# Shaping a minibinder against a DUF386 protein

The starting design is a 92-residue minibinder set against a DUF386 domain-containing protein from Bullifex. All structures and binding effects described here are computed, and none has been measured in a laboratory.

Target sequence: MQLANGYNRMIITTIDQLSNYIPQIPLLDLVCSELKQSKLLSLDEGRYELFGDSVFYMVNLYTSSENNDMMYEFHKKYIDVQVMLSGSEVCLWSNTDADLNTIDPSIKDISFKYIEKESAKLYLDTGNVAIFFPGELHKPGLDSGYRKENRKIVFKIKY

Starting binder: MSRKRRYFLVVVRGRRKDGRMDREPVVVTEEELEEVLEVLYMFPAVVQEVSEEEFERIRKKVRGLSAFLKLVSEDFEPIPGEHAPIRLEDLR

The binder's second strand runs alongside the target, with G19 and M21 forming backbone hydrogen bonds to target T63. Binder V11, R13, R23, V46 and Q48 gather around target F112, while the second helix rests against target Y114. Binder R15 forms a salt bridge with target E45, and R23 with target D69 and E73.

Each trial makes one or more swaps in the parent, the best design so far, and is judged against it.

## Trial 1: M21S

What does M21S, in the binder's second strand, do to predicted binding?

Result: It is essentially unchanged, and the parent stays. Like methionine, serine touches target Y62 and makes backbone hydrogen bonds with target T63 and S65. A long side chain seems unnecessary for these contacts.

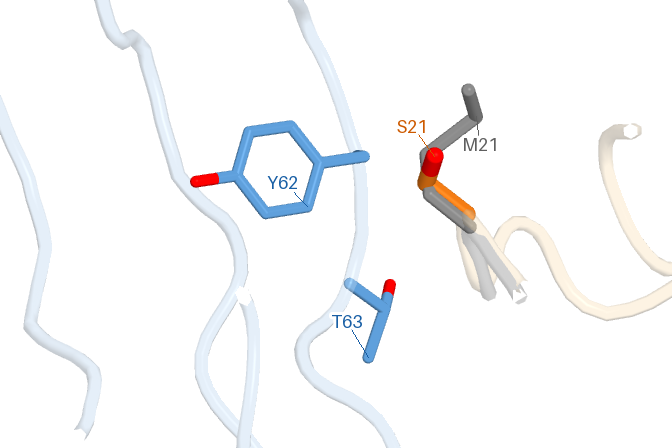
M21S near target Y62 and T63, with the old side chain gray, the new one orange and target residues blue. Throughout, dashed lines are the polar contacts of just the one model drawn; the discussion ignores those that don't recur across predictions.

## Trial 2: I58N

How does I58N, in the second helix, fare?

Result: Predicted binding is weaker, so the swap is dropped. Isoleucine lies against target M71 and Y114, but asparagine reaches only Y114. A polar amide is probably a poor partner for this greasy patch.

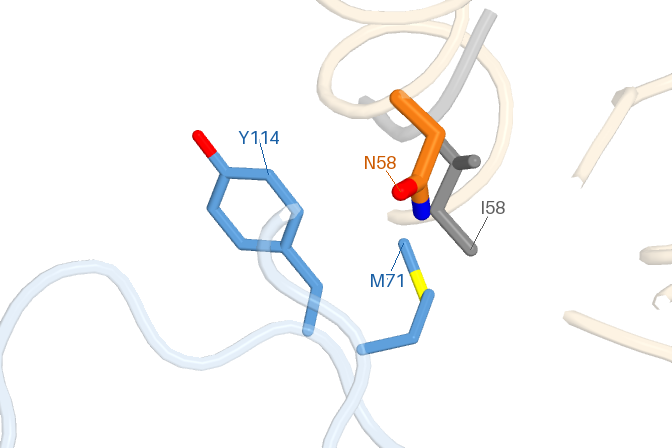
I58N with target M71 and Y114.

## Trial 3: V46M

What follows from V46M in the third strand?

Result: The variant ranks far worse and is discarded. Valine nestles against target I110 and F112, whereas with methionine no reliable complex emerges. Both are hydrophobic, so the longer chain may simply not fit.

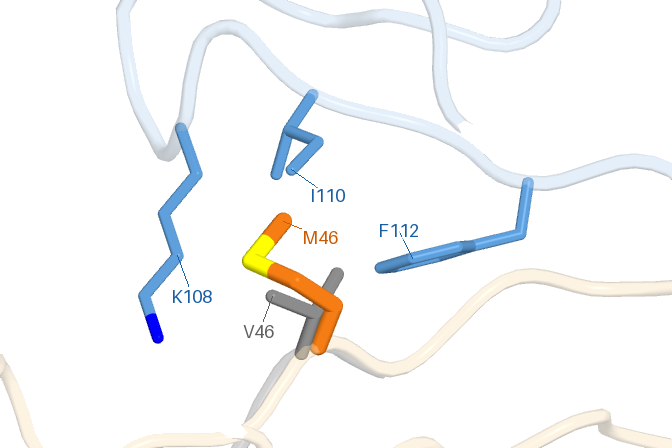
V46M beside target K108, I110 and F112.

## Trial 4: V11S/R15L

What is the effect of V11S/R15L, both in the first strand?

Result: The predicted effect is strongly negative, and neither swap is kept. In the parent, V11 touches target F112, and R15 bonds to target E45 and the L61 backbone. The variant's placement is uncertain, and the loss cannot be assigned to either swap.

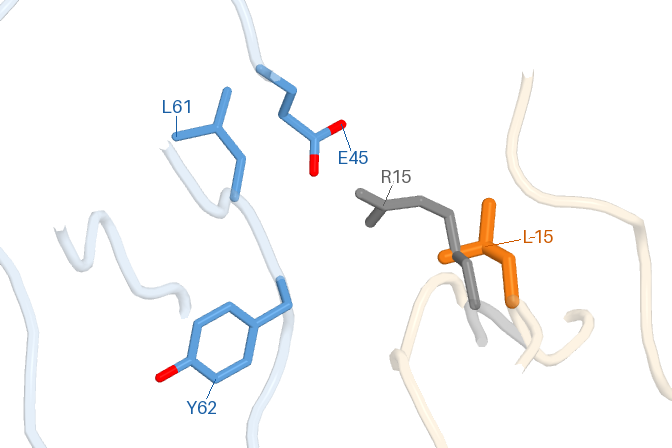
R15L near target E45, L61 and Y62, with the variant overlaid on the parent's pose.

## Trial 5: R23F

How does R23F, in the second strand, compare with the parent?

Result: It is a much poorer predicted binder and is set aside. Besides its two salt bridges, arginine bonds to the target's M71 backbone and touches its F112 and K139. The phenylalanine variant finds no dependable pose, perhaps because a broad, rigid ring is hard to accommodate here.

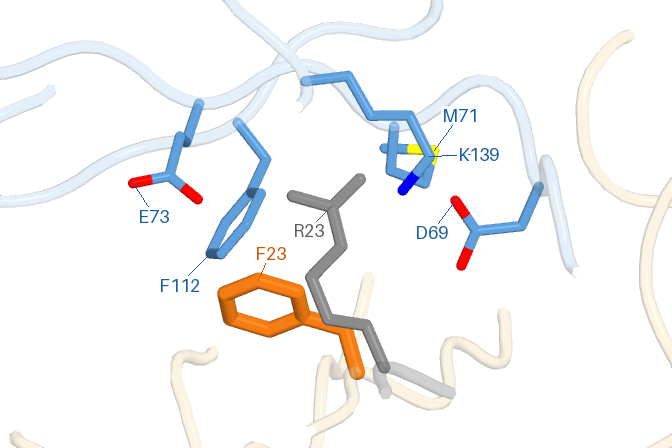
R23F among target D69, M71, E73, F112 and K139.

## Trial 6: Q48F

What happens with Q48F in the third strand?

Result: Predicted binding is far weaker, so glutamine stays. It lies against target S111 and F112 and hydrogen-bonds to the F112 backbone. Phenylalanine's ring cannot make that bond, which may be why the complex is no longer modelled convincingly.

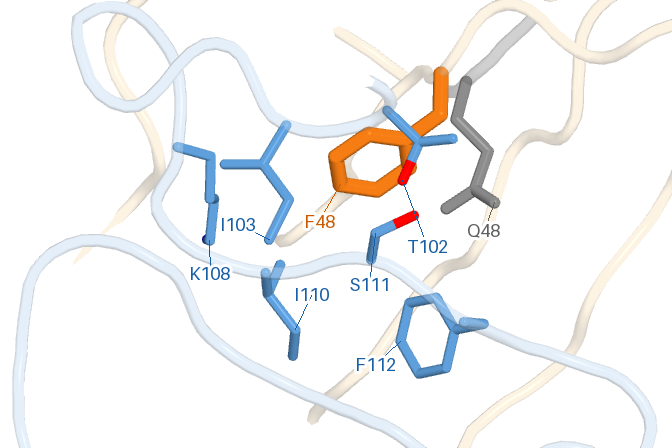
Q48F with target T102, I103, K108, I110, S111 and F112.

## Trial 7: V11Y/R15S

Where does the first-strand pair V11Y/R15S rank?

Result: It ranks far worse and is not carried forward. Tyrosine might crowd target F112, and serine lacks the charge for a salt bridge with target E45. With two swaps and no trustworthy pose, the cause stays open.

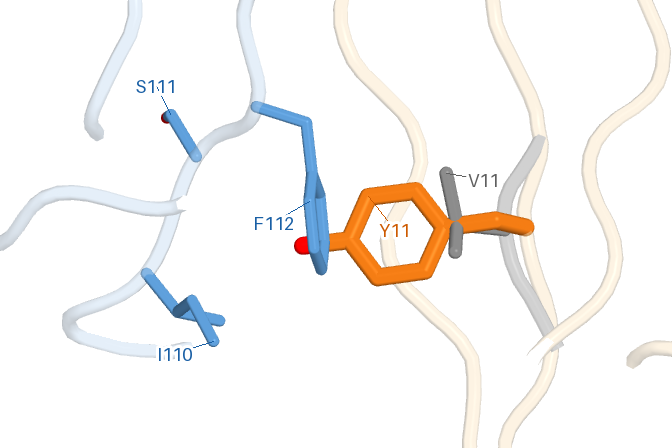
V11Y near target I110, S111 and F112, with the variant overlaid on the parent's pose.

## Trial 8: P25L

What comes of P25L in the second strand?

Result: The variant is predicted to bind more weakly, and proline is retained. Leucine keeps proline's contact with target M71 and adds target D69. However, binder M21 loses its backbone bond to target S65, and binder Q48 leaves target S111. Proline may help hold the strand in a useful shape.

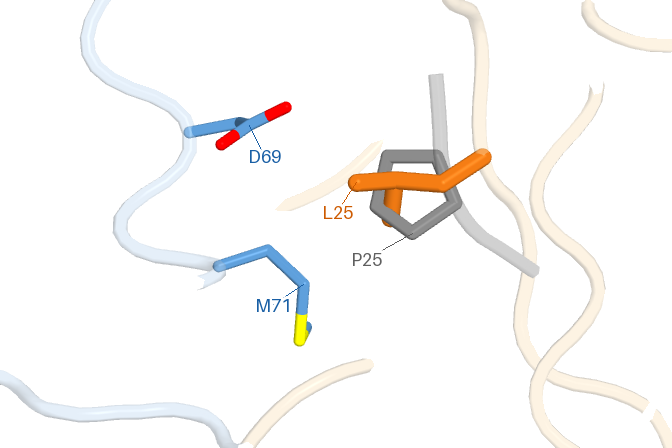
P25L beside target D69 and M71.

## Trial 9: G19P

How does the second strand take G19P?

Result: The predicted effect is negative, so the parent stands. Glycine pairs with the backbone of target T63, while the proline variant cannot be placed with confidence. Proline restricts the backbone and has no amide hydrogen, either of which could upset the pairing.

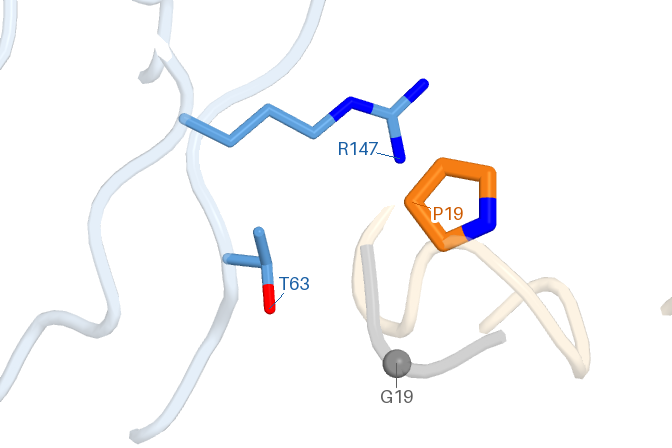
G19P near target T63 and R147.

## Trial 10: M21Q

What does M21Q, in the second strand, change?

Result: Predicted binding is stronger, and this variant becomes the parent. Glutamine keeps methionine's contacts with target Y62, T63 and S65, while binder Q48 stops touching target S111. The contacts do not explain the gain.

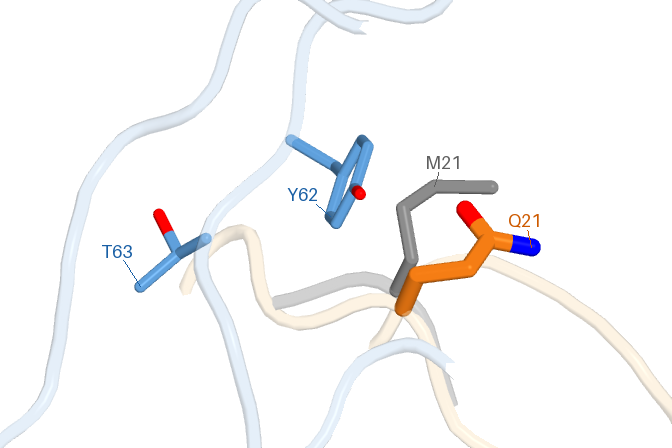
M21Q with target Y62 and T63.

## Trial 11: R15Q/H83D

How does R15Q/H83D, pairing a first-strand swap with one in a loop, perform?

Result: It is predicted to bind much more weakly, and both swaps are dropped. Glutamine removes the charge that pairs with target E45, while binder H83 has no lasting target contact to lose. No clear pose emerges, and the two effects cannot be separated.

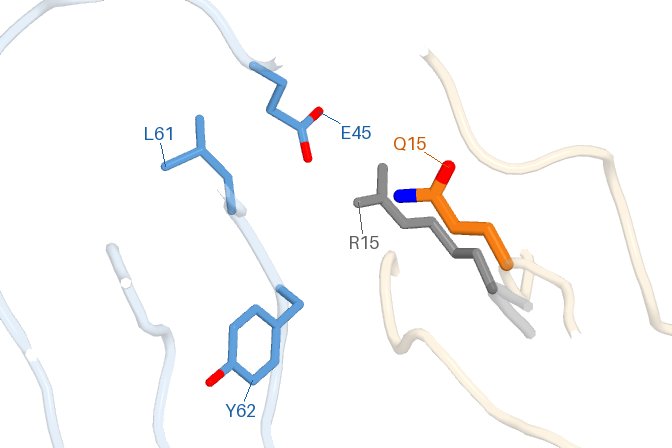
R15Q near target E45, L61 and Y62.

## Trial 12: R20Q

What is the outcome of R20Q in the second strand?

Result: The variant ranks far worse, so arginine remains. It stretches across target T63, S65 and R147, whereas glutamine touches only T63. Binder R13 also loses the salt bridge it makes with target E73 in this parent. Arginine's reach seems to outweigh any repulsion from R147.

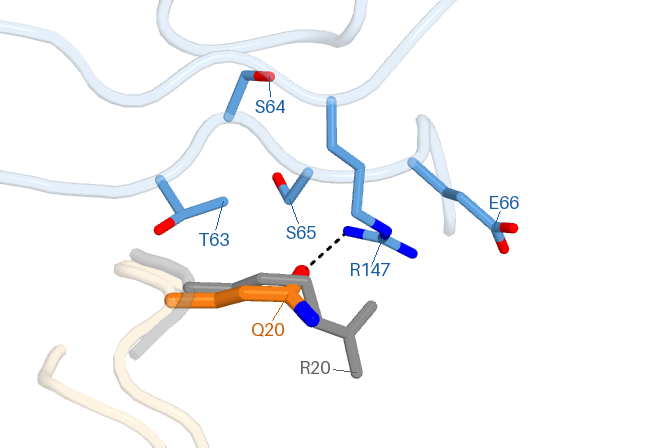
R20Q with target T63, S64, S65, E66 and R147.

## Trial 13: R23I

How does R23I, in the same strand, turn out?

Result: This is a better predicted binder and takes over as parent. Arginine's salt bridge with target D69 and bond to the target's P140 backbone disappear, as does its proximity to the like-charged target K139. Isoleucine sits against target D69, M71 and F112, and its backbone bonds to target N67.

Binder D22 gains hydrogen bonds to target S65 and N67, though binder Q21 loses its bond to S65. A compact side chain may let the strand settle against this loop in a way that arginine and phenylalanine do not.

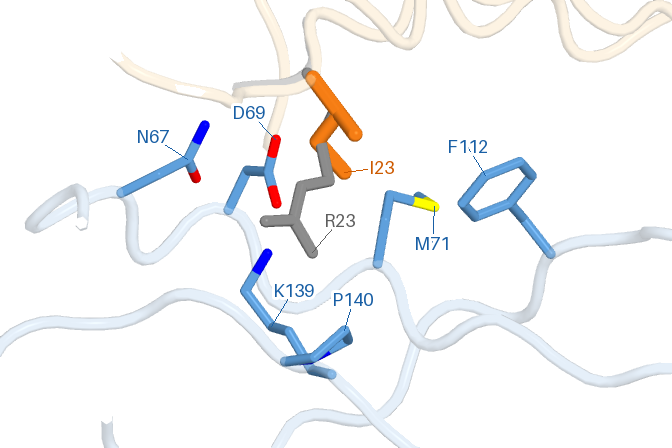
R23I among target N67, D69, M71, F112, K139 and P140.

## Trial 14: Q48N

What does the shorter amide of Q48N do in the third strand?

Result: Predicted binding is much weaker, and the swap is rejected. Asparagine keeps a hydrogen bond to target S111 but loses the snug contact with S111 and F112 and the bond to the F112 backbone. Binder D22 and I23 also let go of target N67. Taken with Q48F, this suggests that both length and polarity matter.

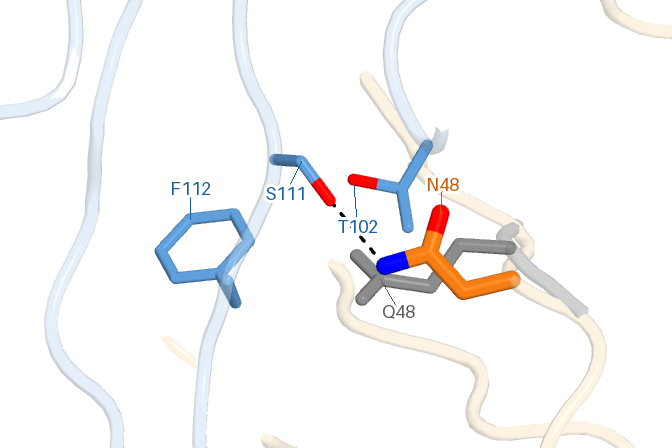
Q48N beside target T102, S111 and F112.

## Trial 15: Q21I

How does Q21I, in the second strand, measure up?

Result: The predicted effect is sharply negative, so glutamine is kept. Isoleucine still touches target Y62, but the backbone bond to target T63 is gone, and binder R13 comes away from target I110 and F112. Methionine, serine and glutamine all keep that bond, so branching close to the backbone may be the problem.

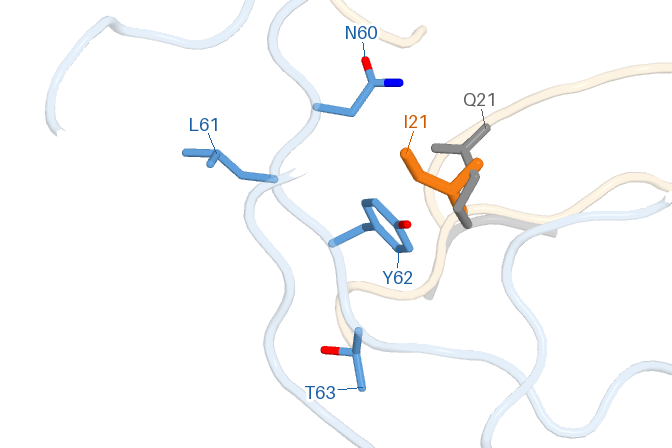
Q21I with target N60, L61, Y62 and T63.

## Trial 16: R15Q/I23T

What happens when R15Q/I23T alters the first and second strands together?

Result: The variant is predicted to bind more tightly and becomes the parent. Q15 only grazes target E45 and L61, giving up arginine's bonds. T23 keeps the contacts with target N67 and F112, leaves target M71, and hydrogen-bonds to target D69. Binder R20 gains a salt bridge with target E66.

Threonine offers isoleucine's branching plus a hydroxyl, which plausibly suits D69, but neither swap is tested alone. The E45 salt bridge is evidently dispensable in this setting.

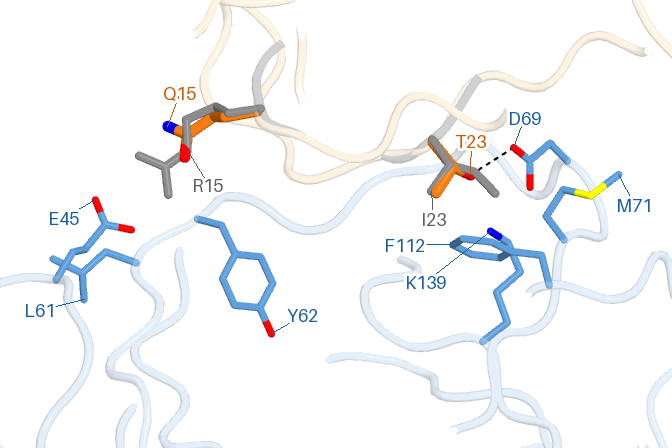
R15Q/I23T with target E45, L61, Y62, D69, M71, F112 and K139.

## Trial 17: R20K

What is the effect of R20K, which keeps the positive charge in the second strand?

Result: It ranks far worse, and the parent is unchanged. Lysine preserves the salt bridge with target E66 and the contacts with target T63 and S65, but loses target R147. Binder Q21 also loses its bond to target T63, and binder D22 its hold on target N67. Charge alone seems insufficient, and arginine's long side chain with its flat tip may steady the strand.

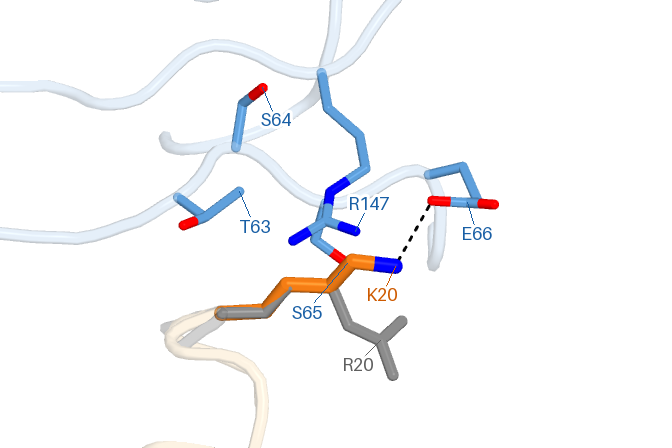
R20K with target T63, S64, S65, E66 and R147.

## The best design

The best design comes from trial 16 and carries R15Q/M21Q/R23T relative to the start. It is a far better predicted binder than the starting design, and its interface is modelled with confidence.

Final binder: MSRKRRYFLVVVRGQRKDGRQDTEPVVVTEEELEEVLEVLYMFPAVVQEVSEEEFERIRKKVRGLSAFLKLVSEDFEPIPGEHAPIRLEDLR

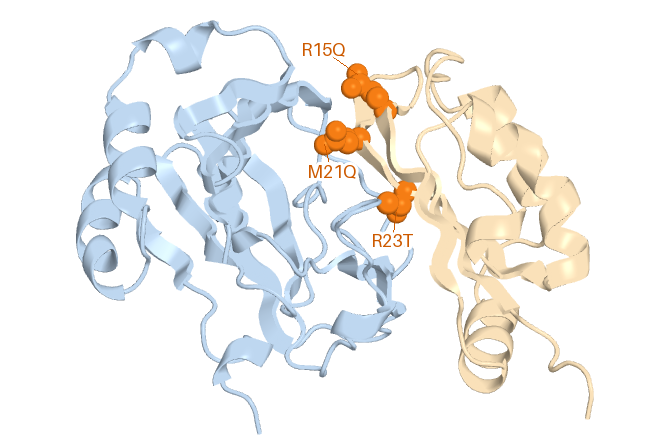
The final complex, with the target pale blue, the binder pale orange and the side chains that differ from the start as orange spheres.

## What this target wants

The predictions favor a second strand whose backbone pairs with target T63 at binder positions 19 and 21. That means glycine at 19, arginine at 20 and an unbranched residue at 21, with glutamine the best of those tried. At 23 they favor a compact, branched side chain, isoleucine or threonine, with neighboring D22 bonding to target S65 and N67. Proline is preferred to leucine at 25.

Around target F112, the models favor a small hydrophobic valine at binder position 46 and glutamine's polar reach at 48. Near target Y114, isoleucine is preferred to asparagine at 58. Binder V11 also touches F112, but it is never changed alone, so its needs are less certain. Position 15 can do without its positive charge, at least alongside T23.

The predictions argue against phenylalanine at 23 or 48, methionine at 46, proline at 19 and isoleucine at 21. They also disfavor shorter substitutes for binder R20 and Q48, even ones with similar chemistry.